The target was a DUF1971 domain-containing protein from Enterobacterales.

Target sequence: MHEHLRYATRSKGDKTMVTIPDYFTCHKQTPFFKRDSVPAALLSWHNTRAGVYARLSVMRGGICFTGFRGETQEIEREVIVAAGQFLVAPPQYWHKIALLTDDTCFNLDFFSDPQLHDTAE

Starting nanobody, numbered sequentially along the chain: EVQLVESGGGLVQPGGSLTLSCAASGFISSINVLAWYRQAPGKKRELVAGIRRNGSTLYMDSVKGRFTISRDNAKNSVYLQMNSLRAEDTAVYYCATIYDGGKWGFASGPKILWGQGTLVTVSS

Backbone model:
């Protein structure tokens, strides 16, 4: 149970930390995405499955990460992820992303409990 | 912690070739992305090429077809083979990773972990 986890954020003078449990491992790595290859689902309201953390890493440009309150479309948080930074989205957190520049390039890693990785995905 | 050490820079004539190397140490299994960036005098540091642990690669248009990134997991190293070098390739080249630490995720915290850089000069 990870009720104490906090979402990563970027704002002046305000830090919120979301940590991936130490025993979780990366079970999926995406290719590098650009504007012409980013899956449309990432650009609209979505979340990850229970027990799955997503780490978004930006190589170039920037991404605006929009987090929503619960299963609503009320914006709770907007975070800018600049080149060289990453952000962790906790399981089941509703969000979307927007690419801030035409040359934005990023990738995703997905983490889960290795004892639960036996699904073929 | 991860440490990155670059080598292989030098002076080369236009049309020439160089191979850059980057040796990584520390928590190597936590490195999911390795990349080369470069910074010419008076310019911003820019992405050149990247490679994921699973072998996926990325090249900027300015170097596509001329540069090749590869990694050797047995040596914990990443390489940038630079061919058909041009004067505009002159820059300090940096090996880099987006440090994940295994525990921490935030947009404003630890940034790209950089090596010290290696100078490439392309001059006639």
């Amino acid at each position: 149970m990870h009720e104490h986890l906090r979402y990563a954020t970027r704002s002046k003078g305000d830090k919120t930390m979301v940590t991936i449990p130490d025993y979780f491992t990366c079970h999926k790595q995406t290719p590098f995405f650009k504007r012409d290859s980013v899956p449309a689902a990432l650009l609209s309201w979505h979340n990850t499955r229970a027990g799955v953390y997503a780490r978004l890493s930006v190589m170039r440009g920037g991404i605006c990460f929009t987090g929503f309150r619960g299963e609503t479309q009320e914006i709770e948080r907007e975070v800018i992820v600049a080149a060289g930074q990453f952000l962790v989205a906790p399981p089941q957190y509703w969000h979307k992303i927007a690419l801030l520049t035409d040359d934005t390039c990023f990738n995703l890693d997905f983490f889960s409990d290795p004892q639960l990785h036996d699904t073929a995905e | 912690e991860v440490q990155l050490v670059e080598s292989g820079g030098g002076l080369v004539q236009p049309g020439g070739s160089l191979t850059l190397s980057c040796a990584a140490s520390g928590f190597i299994s936590s490195i999911n992305v390795l990349a080369w960036y470069r910074q010419a005098p008076g310019k911003k540091r820019e992405l050149v090429a990247g490679i994921r642990r699973n072998g996926s690669t990325l090249y900027m248009d300015s170097v596509k077809g001329r540069f090749t990134i590869s990694r050797d997991n047995a040596k914990n190293s990443v390489y940038l083979q630079m061919n058909s070098l041009r004067a505009e390739d002159t820059a300090v080249y940096y090996c880099a990773t987006i440090y994940d630490g295994g525990k921490w995720g935030f947009a404003s915290g630890p940034k790209i972990l950089w090596g010290q850089g290696t100078l490439v000069t392309v001059s006639s």

All structures here were modeled, and the effects on binding are predictions that no experiment has tested.

## Mutant 1: V33I+R52T+K103R

In the starting nanobody, Val33 lay against target Phe32 and Met59, while Lys103 only brushed the target's Val18 to Asp22 loop. Binder Arg52 contacted target Phe32, hydrogen-bonded to Asn107 and the Thr30 backbone, and formed a salt bridge with Asp109. With all three mutated, predicted binding was essentially unchanged, and the starting design remained the current lead.

Thr52 touched target Gln29 and Phe32 but lost the arginine's polar bonds, and binder Asp100 lost its salt bridge to target Arg55. However, Ile33 reached target Asn107, and Arg103 bonded to the target backbone at Ile20, Pro21 and Phe24. Gains and losses probably canceled.

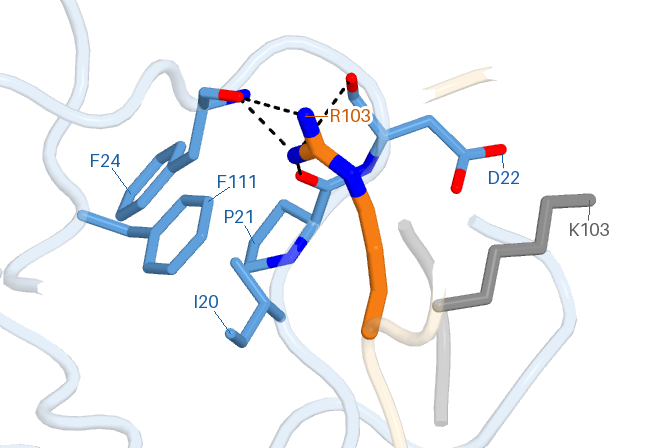
K103R near target Ile20, Pro21, Asp22 and Phe24, with the old side chain gray, the new one orange and target residues blue. These views use one predicted model apiece and draw its polar contacts as dashes; the description keeps to bonds found in a majority of the models.

## Mutant 2: G102L

Gly102, in the binder's CDR3 loop, had no lasting contact with the target. Leucine there weakened predicted binding. It merely grazed target Phe86, so it may have cost the loop glycine's backbone freedom for little return.

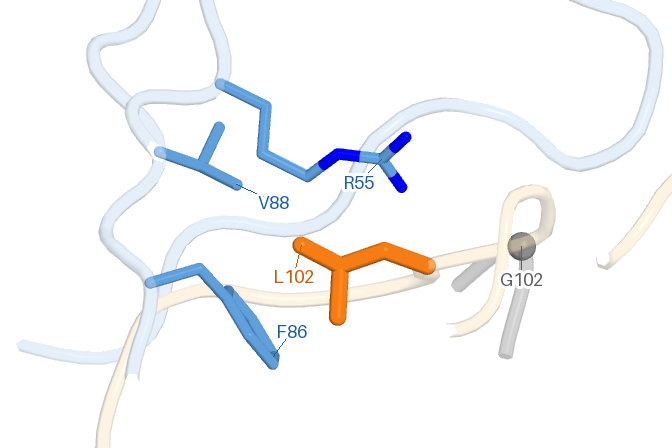
G102L beside target Arg55, Phe86 and Val88.

## Mutant 3: R52S+S56I+A107S

This mutant replaced binder Arg52 and two peripheral residues: Ser56, near target Pro31 and Phe32, and Ala107, near target Phe86. Predicted binding was much weaker. The nanobody could not be placed reliably, so new contacts were unknown, but losing the arginine's bonds was the likeliest cause.

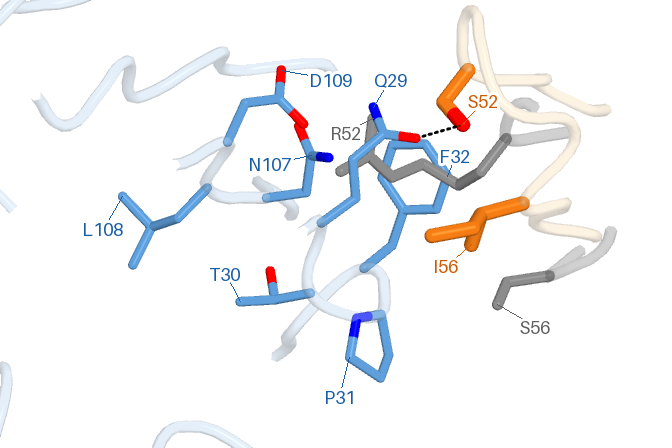
R52S+S56I near target Thr30, Phe32, Asn107 and Asp109.

## Mutant 4: R52T

Here only binder Arg52 changed, the partner of target Thr30, Phe32, Asn107 and Asp109. The result was far weaker predicted binding, again without a reliable placement. Threonine is neutral and probably too short to span those partners. By inference, V33I, K103R or both had compensated for it in mutant 1.

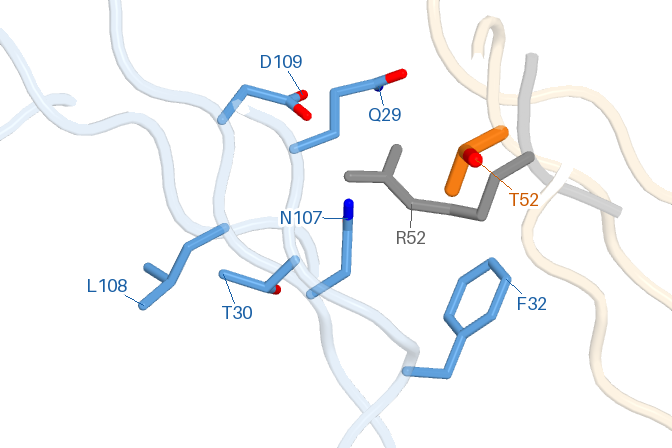
R52T among target Thr30, Phe32, Asn107 and Asp109.

## Mutant 5: I51V+I98T+A107V

Binder Ile98 rested on target Ser57, Met59 and Gly84, whereas Ile51 and Ala107 only skimmed target Phe32 and Phe86, respectively. The triple mutant was predicted to bind more weakly.

Thr98 kept just a faint contact with target Ser57, Val51 still skimmed target Phe32, and Val107 had no stable partner. Lost hydrophobic packing at position 98 was a plausible cause, though that mutation was not tested alone.

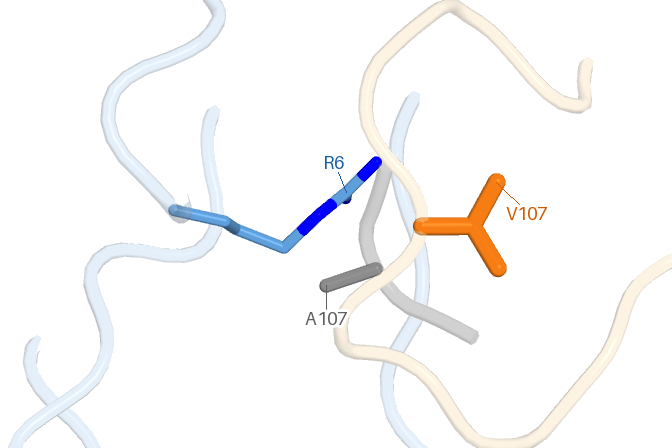
A107V near target Arg6, with the old binder overlaid on the new pose.

## Mutant 6: R52T+W104Y+K111S

R52T returned alongside mutations of binder Trp104, which lay on target Met17 and Thr19, and Lys111, which brushed target Gly84. Predicted binding came out weaker than the current lead's.

Thr52 retained only target Phe32, and Tyr104 traded the tryptophan's packing for glancing contacts with target Ile20 and Phe111. Ser111 touched target Phe86 and bonded to its backbone, apparently too little to cover the losses.

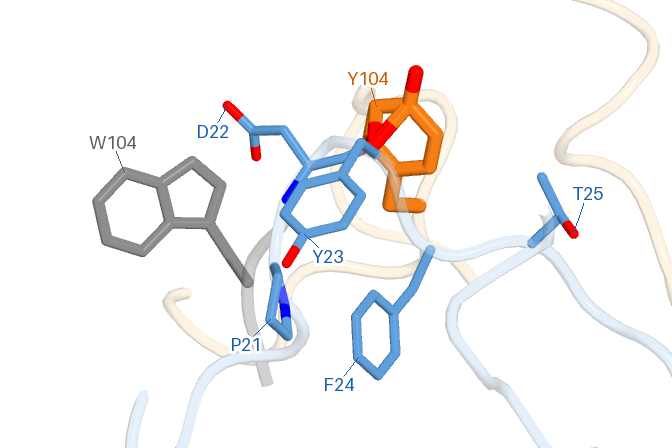
W104Y near target Pro21 to Thr25, with the old binder overlaid on the new pose.

## Mutant 7: N54S+S56G+A107E

All three binder residues made only light contacts: Asn54 with target Gln29, Ser56 with target Pro31 and Phe32, and Ala107 with target Phe86. Mutating them together weakened predicted binding.

Ser54 gained hydrogen bonds to target Gln29 and Glu107 met target Lys15, while Gly56 still grazed target Phe32. These contacts did not explain the decline.

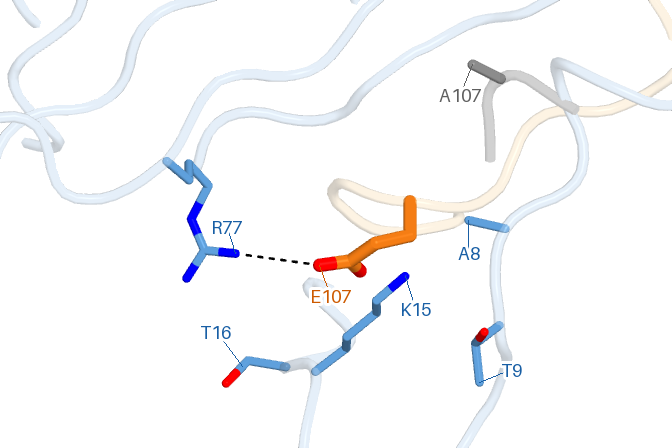
A107E near target Lys15, Thr16 and Arg77, with the old binder overlaid on the new pose.

## Mutant 8: K103R+W104R+I112F

In CDR3, Lys103 brushed the target loop around Ile20, Trp104 covered target Met17 and Thr19, and Ile112 sat on target Gly84. Predicted binding became much stronger, and this mutant took over as the current lead.

Arg103 again bonded to the backbone of target Ile20, Pro21 and Phe24, and binder Gly102 gained a backbone hydrogen bond to target Arg55. Phe112 spread over target Ala83 and Gly84, small residues that leave room for a flat ring. Arg104 made only slight contacts. Positions 103 and 112 thus looked the likelier contributors, but this mutant could not separate the three.

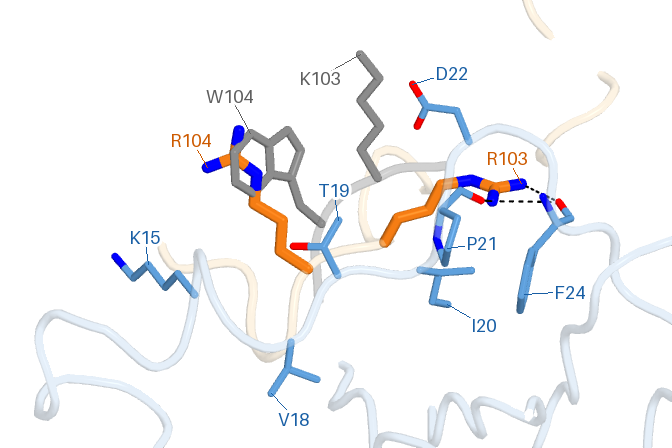
K103R+W104R along target Val18 to Asp22 and Phe24.

## Mutant 9: R103L

The newly added Arg103, bonded to target Ile20, Pro21 and Phe24, became leucine. Predicted binding held about level, and the current lead kept arginine.

Leu103 lost the bonds to target Pro21 and Phe24 but preserved the backbone pairing with Ile20 and nestled against Ile20 and Phe111. Nonpolar packing, perhaps helped by small gains elsewhere, seemed able to replace the arginine's extra bonds.

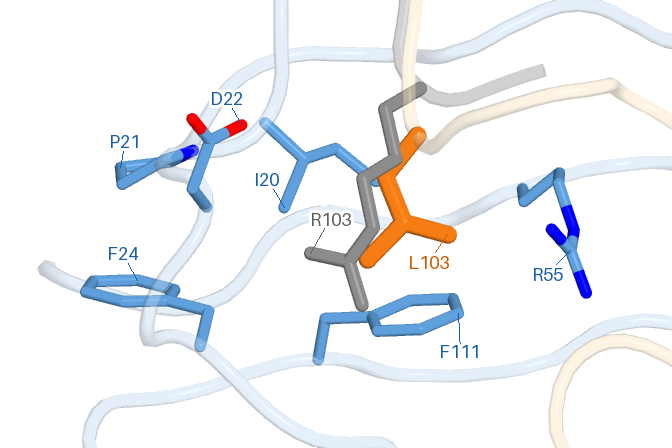
R103L among target Ile20, Pro21, Phe24 and Phe111.

## Mutant 10: V33Y+Y99M+A107E

Binder Val33 lay against target Phe32 and Met59, while Tyr99 and Ala107 each grazed target Phe86. This combination made predicted binding far weaker.

Tyr33 kept valine's partners, Met99 had none, and Glu107 made only faint contacts. Elsewhere, binder Asn54 lost a bond to target Gln29, and binder Met60 left target Arg60. The bulky tyrosine may have shifted the nanobody, although A107E had also appeared in unfavorable mutant 7.

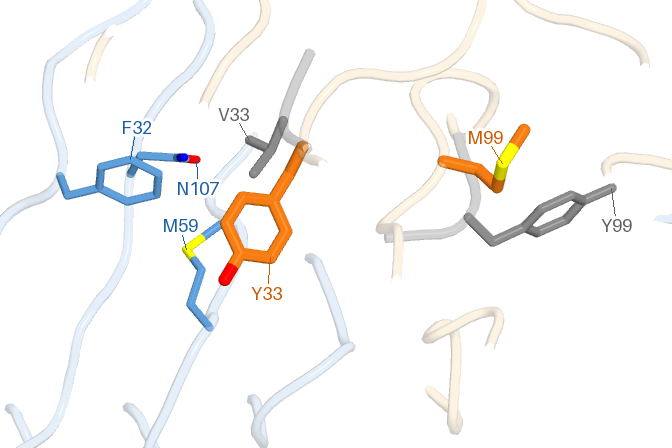
V33Y+Y99M with target Phe32, Met59 and Asn107.

## Mutant 11: G105A+F106N+F112I

Binder Gly105 paired backbone to backbone with target Val18, Phe106 leaned on target Tyr7 and Leu87, and Phe112 covered target Ala83 and Gly84. Much weaker binding was predicted for the mutant.

Ala105 lost the backbone bond, Asn106 made only glancing contacts, and Ile112 kept target Gly84 alone. Any of these losses could have loosened CDR3.

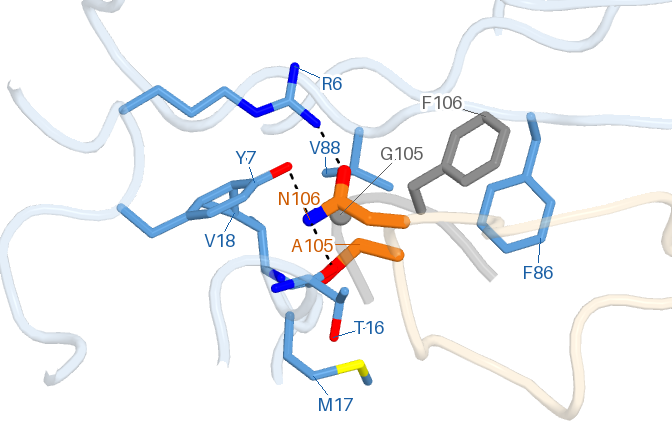
G105A+F106N near target Tyr7, Met17, Val18 and Phe86.

## Mutant 12: F106L

Binder Phe106, against target Tyr7 and Leu87, was next mutated alone. Predicted binding scarcely changed, and the current lead stood. Leu106 only brushed target Thr16, Met17 and Phe86, suggesting that the ring's packing was dispensable.

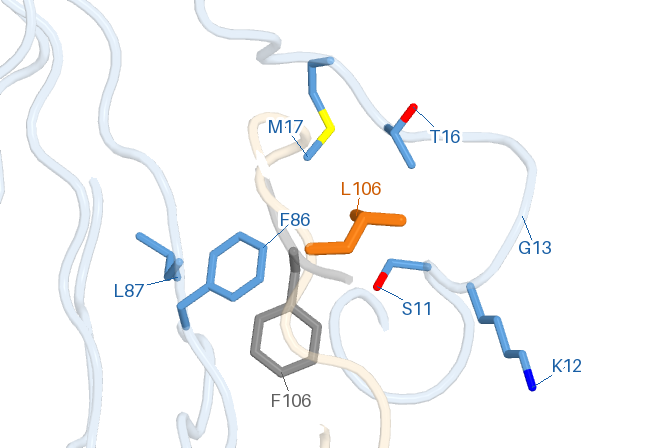
F106L near target Thr16, Met17, Phe86 and Leu87.

## Mutant 13: F112S

Serine replaced binder Phe112, which lay across target Ala83 and Gly84. Predicted binding weakened sharply. Ser112 found no lasting partner, and binder Asn32 and Asn54 lost interactions with target Asp109 and Gln29, respectively. A large hydrophobic residue here probably helped seat the whole nanobody.

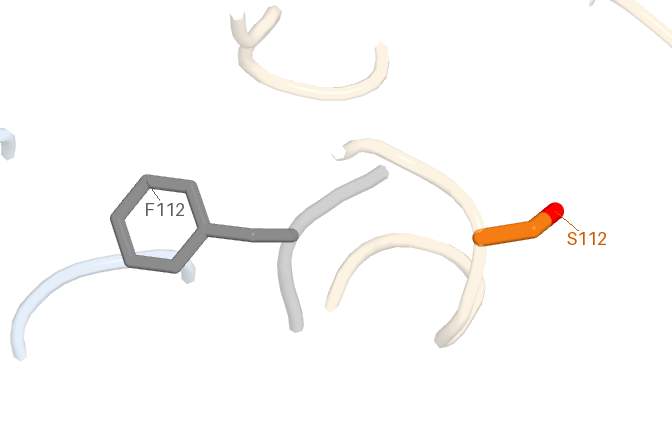
F112S with the old binder overlaid on the new pose and no target residue close enough to draw.

## Mutant 14: D100V

Binder Asp100 had formed a salt bridge with target Arg55 in the starting design but had no stable contact in the current lead. Valine gave stronger predicted binding, and the mutation was carried forward.

Val100 had no stable partner either, so contacts did not explain the gain. One possibility was that it removed an unpaired charge that was costly to hold near the interface.

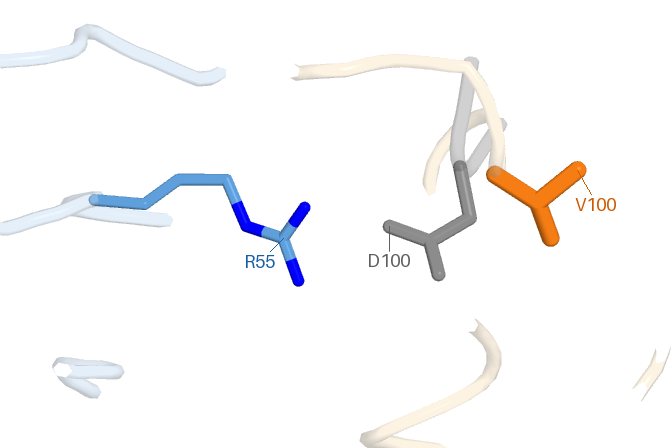
D100V beside target Arg55.

## Mutant 15: L58I+F106L+P110S

Binder Leu58 lay on target Phe32, Lys34 and Cys105, Phe106 now met target Val18, Arg77 and Leu87, and Pro110 grazed target Gln85. Predicted binding was comparable to the current lead's, and the mutations were not kept.

Ile58 held the same partners, Leu106 made looser contacts, and Ser110 paired with the backbone of target Phe86, perhaps using the amide hydrogen that proline lacks. Losses between binder Asn54 and target Gln29 may have offset that gain.

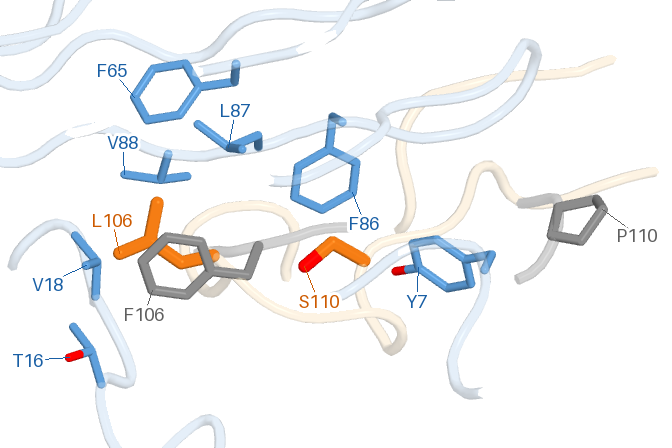
F106L+P110S near target Val18, Phe65, Phe86 and Leu87.

## Final design

The best design was mutant 14, carrying D100V+K103R+W104R+I112F. Its modeled interface was confident, and its predicted binding was much stronger than the starting nanobody's.

Final sequence: EVQLVESGGGLVQPGGSLTLSCAASGFISSINVLAWYRQAPGKKRELVAGIRRNGSTLYMDSVKGRFTISRDNAKNSVYLQMNSLRAEDTAVYYCATIYVGGRRGFASGPKFLWGQGTLVTVSS

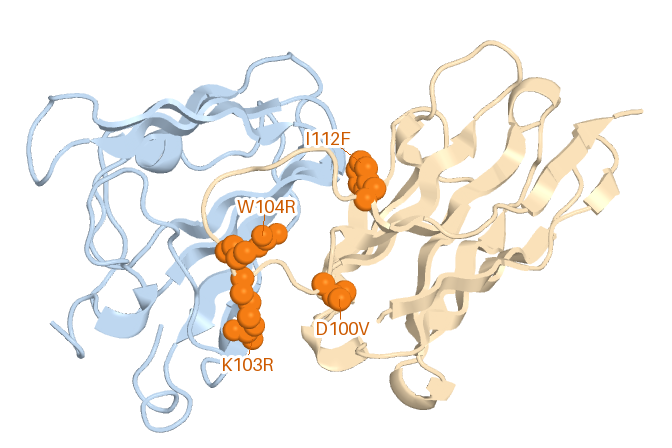
The final complex, with the target pale blue, the binder pale orange and the side chains of D100V+K103R+W104R+I112F as orange spheres.

## What the predictions favored

Two binder positions had the clearest support from single mutations: arginine at 52, spanning target Thr30, Phe32, Asn107 and Asp109, and a large hydrophobic ring at 112, over target Met59, Ala83 and Gly84. A small polar residue alone at either greatly weakened predicted binding.

Along CDR3, the predictions favored valine over aspartate at 100 and glycine over leucine at 102. Position 103 accepted arginine or leucine, both pairing with the backbone of target Ile20, and position 106 accepted phenylalanine or leucine. The contribution of Arg104 was never isolated.

With less certainty, combined mutations favored compact hydrophobic residues at binder 33 and 58 around target Phe32, isoleucine at 98 against target Ser57 and Met59, and glycine at 105 for backbone pairing with target Val18. Tyrosine at binder 33, threonine at 98, alanine at 105, asparagine at 106 and replacements of Ala107 appeared only in mutants with weaker predicted binding, making them choices to avoid until tested singly.